Design review of a minibinder against molybdopterin oxidoreductase

The target is molybdopterin oxidoreductase from the FCB group.

Target sequence: MSHINTKDIVCIVCPVGCKLTIEKSGDEYLVKGNKCKRGYDYAIEELTHPTRMLTSTVKLTGSHHVRLPVHSSVPIPKDLIFKAMNVINACTVKAPVRTGEVLIENILNTGVNICSSRTIE

Starting binder sequence: DRLRRIFKRVFAEIKDEELLSQFFNNVVALWEDFENSGGKISKEDFKEDVLAIAEILKLNLPKKERKLFIERVEEFIEELLASQ

Here is the predicted structure of the unmutated complex.
């Protein structure tokens, strides 16, 4: 069973707070621990809203480097990746920058920040 | 172009199209910066930039696939820089 993707979550749709186990086997999802259909639906929605780490570049001034690699502080919704990259590619920052420095806050109202991946003096 | 040909060959086994699209878009931008720098951006600087991108993107892969991805990224960098 170590090759089956599993995820444990706590259902918030009712006061019981069921602990749900979601297993993906091939193309099927198995939900265990739900006490009602709404708990099942909640588990499926959590599993099917994928997030991904984002990488991109911003324009850099004040250096002979013209582009600066940047990354999201945490994963963002997968369907926003390329919209976010378009926003980031249009941004300009000025050297110096340090690794981990927040360059863009709350990208696309996701609550996620975009940070420098490099230090450039 | 040469960058695209090397990319397609080296990453032929990687099936995550979104990851490869993110990687390719970033590398094109960094490669243009490197080529237009007149030697001010070293080969090592370029390699570090691409690896910084790759180290973040590998987090989007299952752990068992990450080593292969990084190996392909390193092969890609070596081939791209070999003609410089």
């Amino acid at each position: 069973m170590s090759h089956i993707n599993t995820k444990d979550i706590v259902c918030i749709v009712c006061p019981v707070g069921c602990k749900l186990t979601i297993e993906k086997s091939g193309d099927e999802y198995l939900v265990k621990g739900n006490k009602c259909k709404r708990g099942y639906d909640y588990a499926i929605e959590e599993l099917t809203h994928p997030t991904r780490m984002l990488t991109s570049t911003v324009k850099l001034t004040g250096s002979h480097h013209v582009r600066l690699p940047v990354h999201s502080s945490v994963p963002i919704p997968k369907d926003l990746i390329f919209k976010a990259m378009n926003v980031i590619n249009a941004c300009t920052v000025k050297a110096p920058v340090r690794t981990g420095e927040v360059l863009i806050e709350n990208i696309l109202n996701t609550g996620v920040n975009i940070c420098s991946s490099r230090t450039i003096e | 172009d040469r960058l695209r040909r090397i990319f397609k060959r080296v990453f032929a086994e990687i099936k995550d199209e979104e990851l490869l699209s993110q990687f390719f878009n970033n590398v094109v931008a960094l490669w243009e910066d490197f080529e237009n720098s007149g030697g001010k951006i070293s080969k090592e600087d370029f390699k570090e930039d691409v690896l910084a991108i790759a180290e973040i993107l590998k987090l989007n892969l299952p752990k068992k696939e990450r080593k292969l991805f990084i190996e392909r990224v390193e092969e890609f960098i070596e081939e791209l820089l070999a003609s410089q």

All structures and binding effects described here are computed, with none measured.

Trial 1 changes the binder's E to K at position 18 and D to P at position 49. E18 rests against target K78 and F82, while D49 touches target P69 and forms a salt bridge with R118. Against the parent sequence, predicted binding strongly favors the parent. The variant has no reliable placement on the target. Lysine may repel target K78, and proline removes a charge and probably distorts helix 3, but their effects cannot be separated.

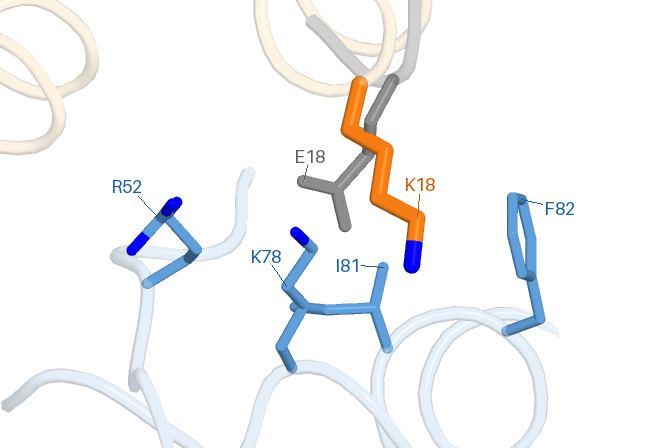
E to K at position 18, with the old side chain gray, the new one orange, and target R52, K78, I81 and F82 blue. The close-ups each come from a single predicted structure, whose polar contacts are dashed; the description keeps to bonds found in a majority of the models.

Trial 2 changes N to L at position 60 in helix 3, where asparagine lies against target R52 and M53 and hydrogen-bonds to the M53 backbone. The mutation sharply lowers predicted affinity, and no clear bound arrangement emerges. Leucine is similar in size but cannot make that bond, which suggests the amide matters.

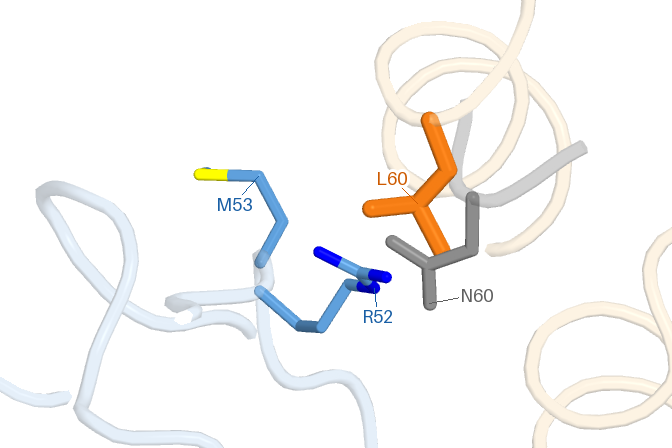
N to L at position 60, beside target R52 and M53.

Trial 3 changes D to W at position 33 and I to V at position 53. Binder D33 contacts target V66 and R67, bonding to the R67 backbone, and binder I53 touches target T55 and P69. Introduced into the parent sequence, the pair produces a loss in computed binding. W33 keeps only target V66, and V53 only target T55. Either the missing bond or the reduced packing could be responsible.

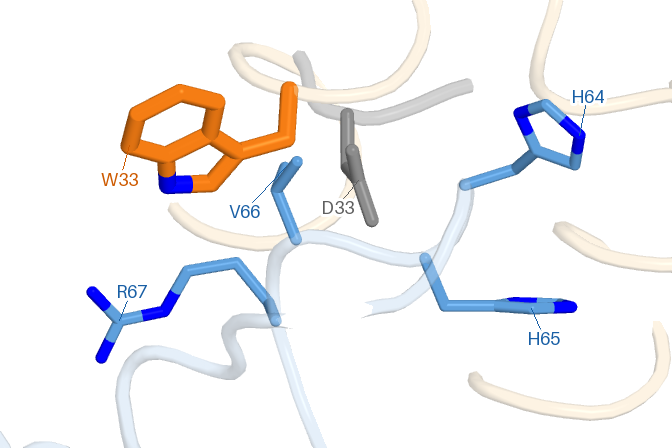
D to W at position 33, with target H64, H65, V66 and R67.

Trial 4 changes L to F at position 30 in helix 2, where leucine meets target T57. Predicted affinity turns out about the same, so the parent sequence stays. F30 reaches target T57, R67 and P69, and binder D33 gains a salt bridge to R67. However, binder N26 loses a hydrogen bond to target T55, and binder D49 leaves P69. The gains and losses may cancel.

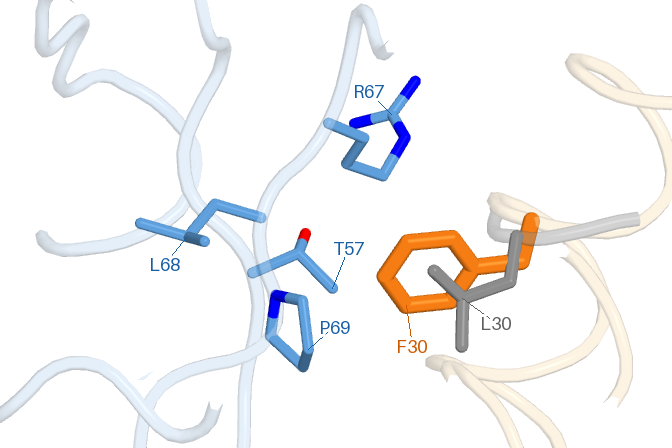
L to F at position 30, among target T57, R67, L68 and P69.

Trial 5 changes A to Q at position 52 in helix 3, where alanine only grazes target S117. The modelled interaction loses strength against the parent sequence. Q52 presses against S117 and bonds to its backbone, but binder E48 loses its salt bridge to target R118. The longer side chain may cost its neighbor more than it contributes.

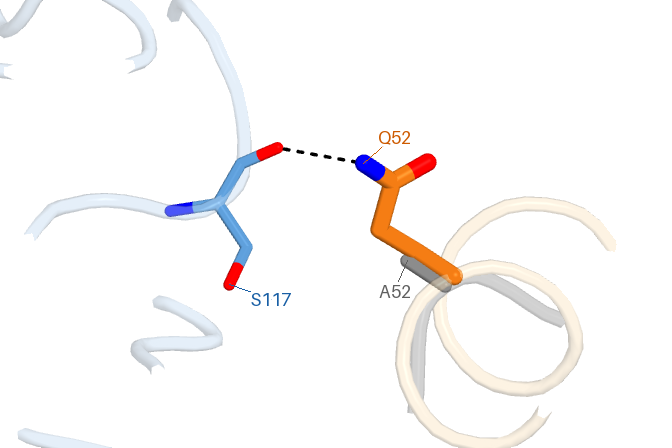
A to Q at position 52, next to target S117.

Trial 6 changes L to E at position 30 and D to S at position 33. The leucine touches target T57, and the aspartate target V66 and R67. After these mutations, the binder is expected to show a large loss in affinity. No dependable complex is obtained. Swapping a nonpolar side chain for a charge could be costly, as could shortening the partner of the target R67 backbone.

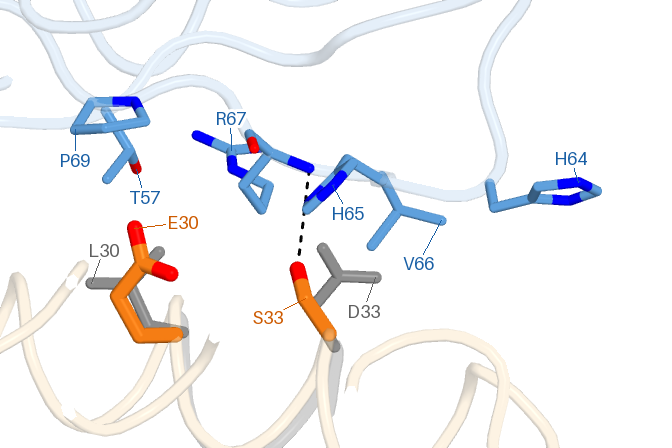
L to E at position 30 and D to S at position 33, near target T57, V66 and R67.

Trial 7 changes L to K at position 30, which contacts target T57, and E to N at position 48, which forms a salt bridge with target R118. In predicted binding, the advantage goes to the parent sequence. K30 lies along target R67 and bonds to its backbone, while N48 hardly reaches R118. The lost salt bridge is a plausible cause, although lysine may share the blame.

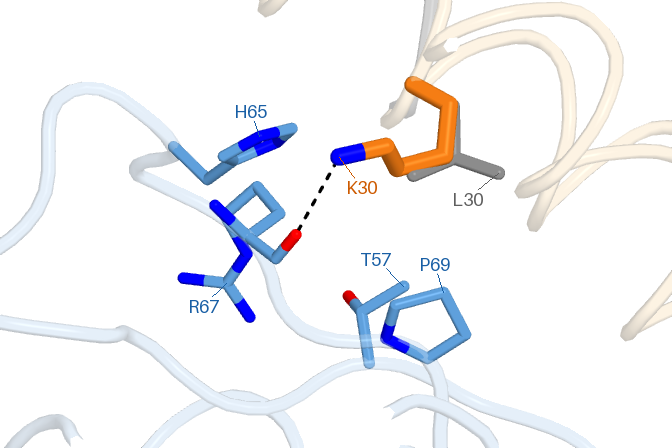
L to K at position 30 near target T57, H65, R67 and P69, with the old binder overlaid on the new pose.

Trial 8 changes L to A at position 30, trimming the side chain that meets target T57. This greatly lowers computed affinity and leaves the binder's placement uncertain. Since phenylalanine is tolerated here, the position appears to need bulk that a methyl group cannot supply.

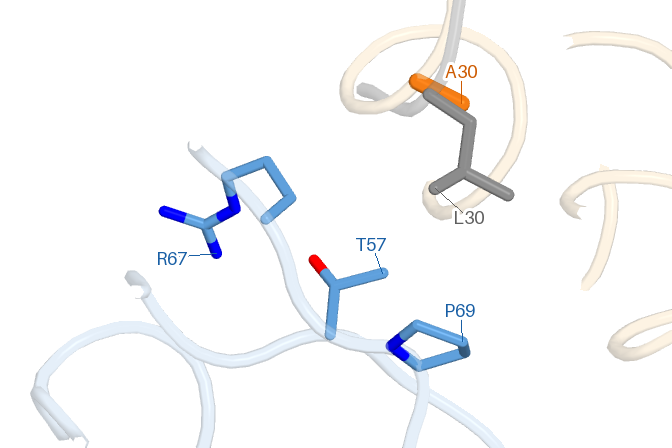
L to A at position 30, facing target T57, R67 and P69.

Trial 9 combines L to A at position 30 with D to L at position 33, replacing residues that touch target T57, V66 and R67. In the parent sequence, these mutations produce a large loss in predicted binding, with no trustworthy bound structure. Alanine alone has a similar effect, so the result shows only that leucine at position 33 does not rescue it.

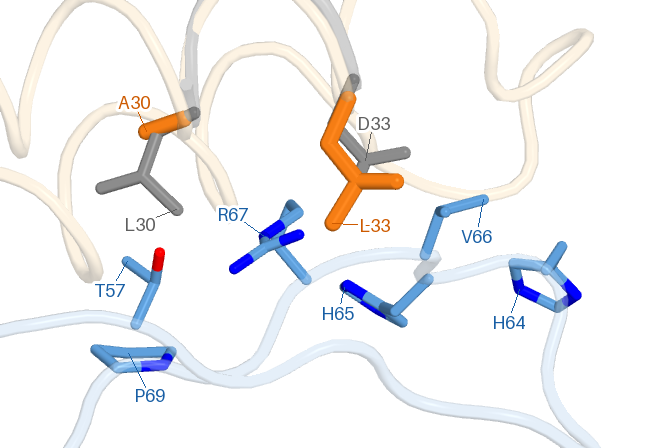
L to A at position 30 and D to L at position 33, overlaid on the earlier pose near target T57, V66 and R67.

Trial 10 changes N to R at position 26 and A to V at position 52. N26, in helix 2, hydrogen-bonds to the backbone and side chain of target T55 and touches S56, while binder A52 skims target S117. Predicted affinity turns out much lower. The variant cannot be placed reliably. Arginine may be too long to preserve the T55 bonds, and branched valine may suit helix 3 poorly.

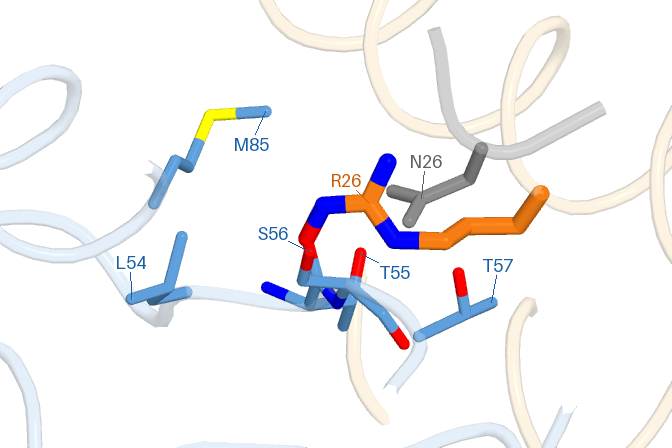
N to R at position 26, with target T55, S56, T57 and M85.

Trial 11 changes R to E at position 5 in helix 1, which has no consistent target contact. The modelled interaction roughly keeps the strength of the parent sequence, and the mutation is not retained. E5 makes no lasting contact either, which probably explains why reversing the charge matters little.

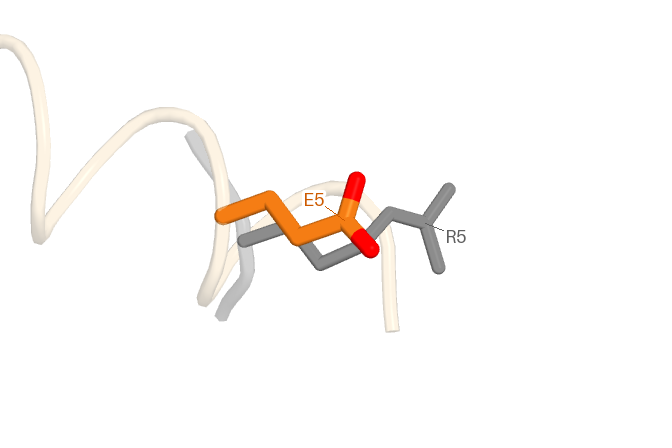
R to E at position 5, with no target residue near enough to draw.

Trial 12 changes D to Q at position 33 and I to Y at position 41. D33 touches target V66 and bonds to the R67 backbone, while I41, in a binder loop, brushes target H64 and H65. With both mutations, the binder is expected to gain affinity, and this variant becomes the parent sequence. Q33 contacts target H65 and V66 and bonds to the V66 backbone, and Y41 rests on H65, although binder L30 leaves target T57. Better coverage of this target loop may explain the gain, but neither mutation can be credited alone.

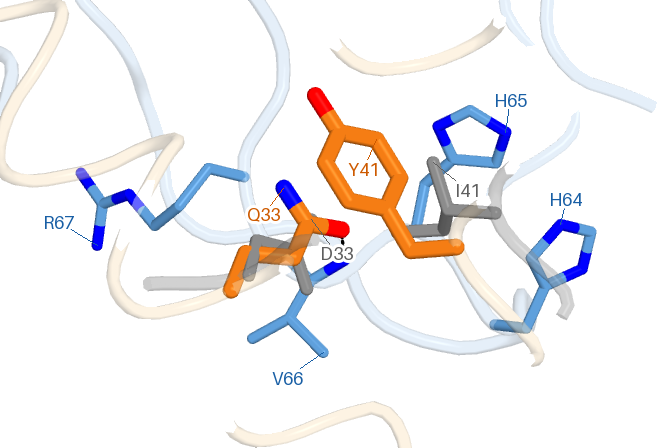
D to Q at position 33 and I to Y at position 41, beside target H64, H65, V66 and R67.

Trial 13 changes D to E at position 45 and I to R at position 56, both in helix 3. D45 touches target H65, and I56 sits against target M53, T55 and H71. The computed binding comparison gives a wide advantage to the parent sequence. E45 keeps H65 and adds a hydrogen bond to target H64, while R56 keeps T55 and H71 but loses M53. Putting a charge where isoleucine covered methionine is a plausible cost, though it is not tested alone.

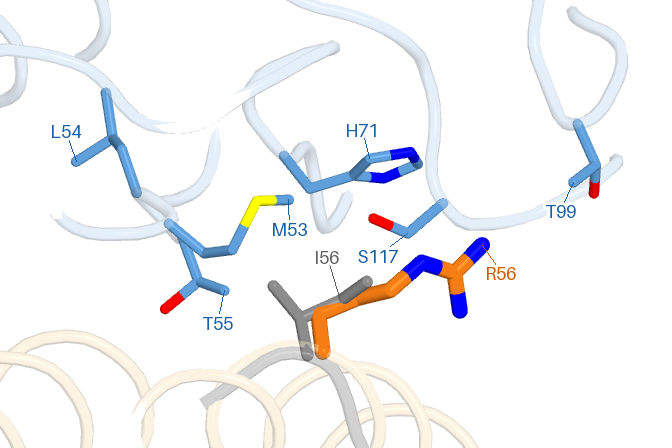
I to R at position 56, among target M53, T55 and H71.

Trial 14 changes Q to Y at position 33 and D to E at position 45. Both old residues touch target H65, and Q33 also bonds to the target V66 backbone. The pair lowers predicted affinity. Y33 bonds to the target H64 backbone instead, E45 bonds to H65, and binder K40 loses contact with H64. The new bonds apparently fail to repay what is displaced.

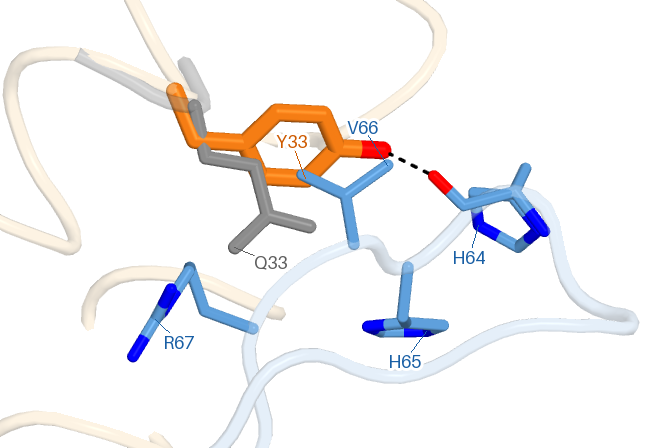
Q to Y at position 33, with target H64, H65, V66 and R67.

Trial 15 changes I to N at position 53 in helix 3, where isoleucine now touches only target T55. Introduced into the parent sequence, it produces a gain in computed binding and is carried forward. N53 contacts target T55 and P69 and hydrogen-bonds to S117 and the S56 backbone, while binder L30 regains target T57. The amide probably satisfies polar groups that isoleucine could only cover.

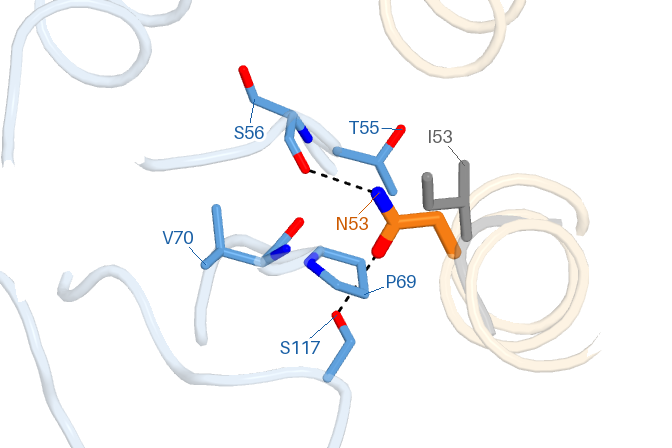
I to N at position 53 near target T55, S56, P69 and S117, with the old binder overlaid on the new pose.

Trial 16 changes E to Q at position 48 and K to P at position 63. E48 forms a salt bridge with target R118, and K63, in helix 4, lightly touches target I12, C14 and P15. Predicted affinity turns out essentially unchanged, and neither mutation is kept. Q48 scarcely meets R118, while P63 settles against target I12. Either the new contact offsets the lost bridge, or that bridge matters little here.

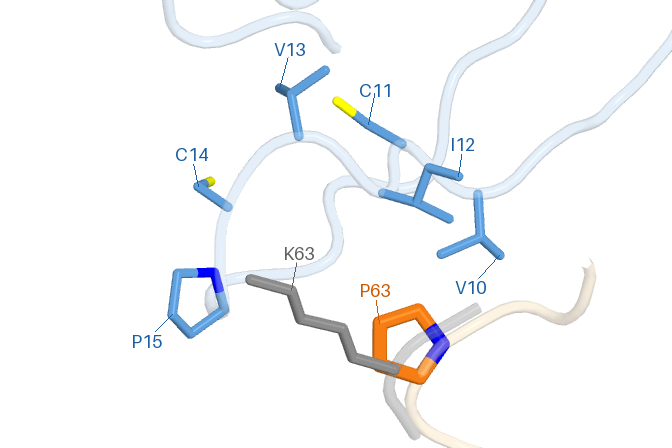
K to P at position 63, near target I12, C14 and P15.

Trial 17 changes K to R at position 8 and N to D at position 26. K8 has no stable target contact, while N26 touches target T55 and S56 and bonds to the backbone and side chain of T55. The modelled interaction gains strength, and both mutations join the parent sequence. R8 remains unengaged. D26 keeps the packing and side-chain bond but loses the backbone bond, and binder S21 and Q22 lose target F82 and M85, respectively. These contacts do not explain the gain.

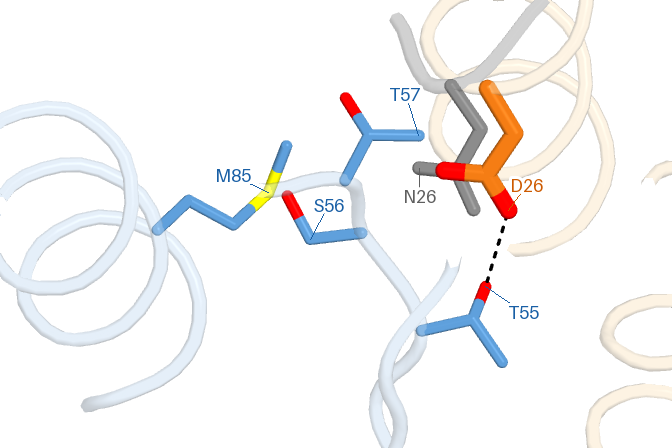
N to D at position 26, with target T55, S56, T57 and M85.

Trial 18 changes L to E at position 30 and N to Y at position 60. L30 meets target T57, and N60 touches target R52 and bonds to the M53 backbone. Afterward, the binder is expected to show a steep loss in affinity relative to the parent sequence. No convincing bound structure emerges. Lost nonpolar packing and a lost backbone bond could each contribute, consistent with earlier trials at both positions.

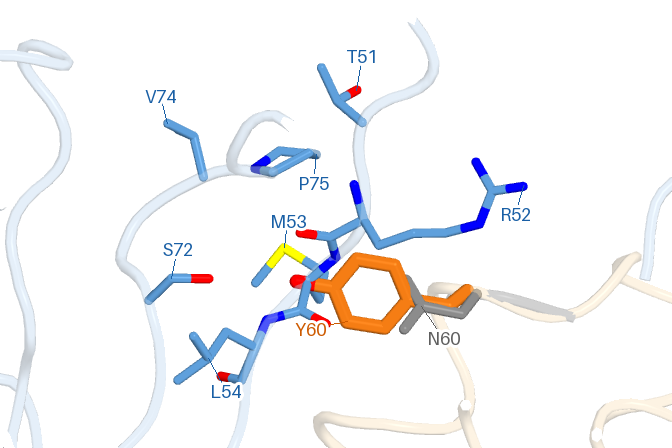
N to Y at position 60, overlaid on the earlier pose near target R52, M53 and L54.

Trial 19 changes D to E at position 16 and E to D at position 18. D16 lies in a binder loop without regular target contact, and E18 leans on target K78, forming a salt bridge. Predicted binding against the parent sequence is roughly a tie, so the parent stays. E16 remains unengaged, and D18 keeps the bridge without the packing, suggesting that charge matters more than length there.

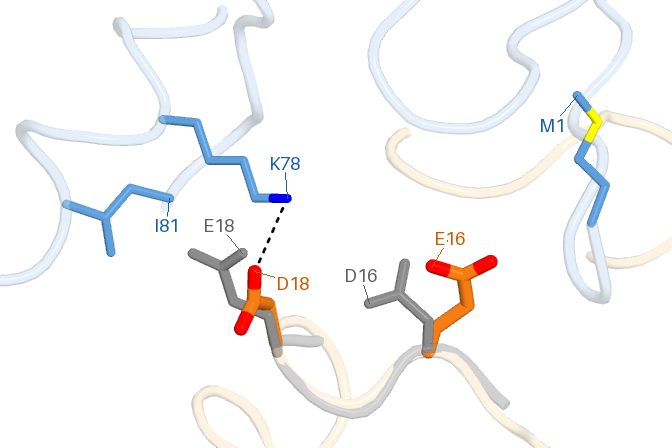
D to E at position 16 and E to D at position 18, with target M1, K78 and I81.

The best design comes from trial 17 and is predicted to bind far better than the start. It carries K to R at position 8, N to D at 26, D to Q at 33, I to Y at 41 and I to N at 53.

Final binder sequence: DRLRRIFRRVFAEIKDEELLSQFFNDVVALWEQFENSGGKYSKEDFKEDVLANAEILKLNLPKKERKLFIERVEEFIEELLASQ

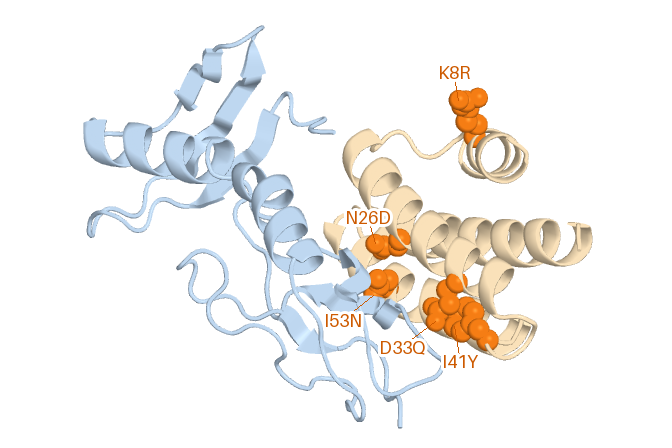
The final complex, with the target pale blue, the binder pale orange and side chains that differ from the start as orange spheres.

The predictions favor a binder whose helices 2 and 3 cover the target from R52 to T57 with compact polar side chains flanked by nonpolar ones. The clearest cases are binder N60, bonding to the target M53 backbone, and binder N53, bonding to target S56 and S117. Position 30 favors the bulk of leucine or phenylalanine. With support only from paired mutations, the predictions also favor aspartate at 26 against target T55, isoleucine at 56 over target M53, and glutamine at 33 with tyrosine at 41 along the target loop around H65. Acidic residues at 18, 48 and 49 complement target K78 and R118, although the evidence at 48 is mixed.

The predictions argue against alanine at binder position 30, glutamine at 52 and leucine at 60, each tested alone. Lysine at 18, arginine at 26 or 56, a charge at 30, aromatics at 33 or 60, glutamate at 45 and proline at 49 appear only in losing pairs and deserve caution. An added contact does not by itself improve computed binding, so each should be weighed against the neighboring contacts it displaces.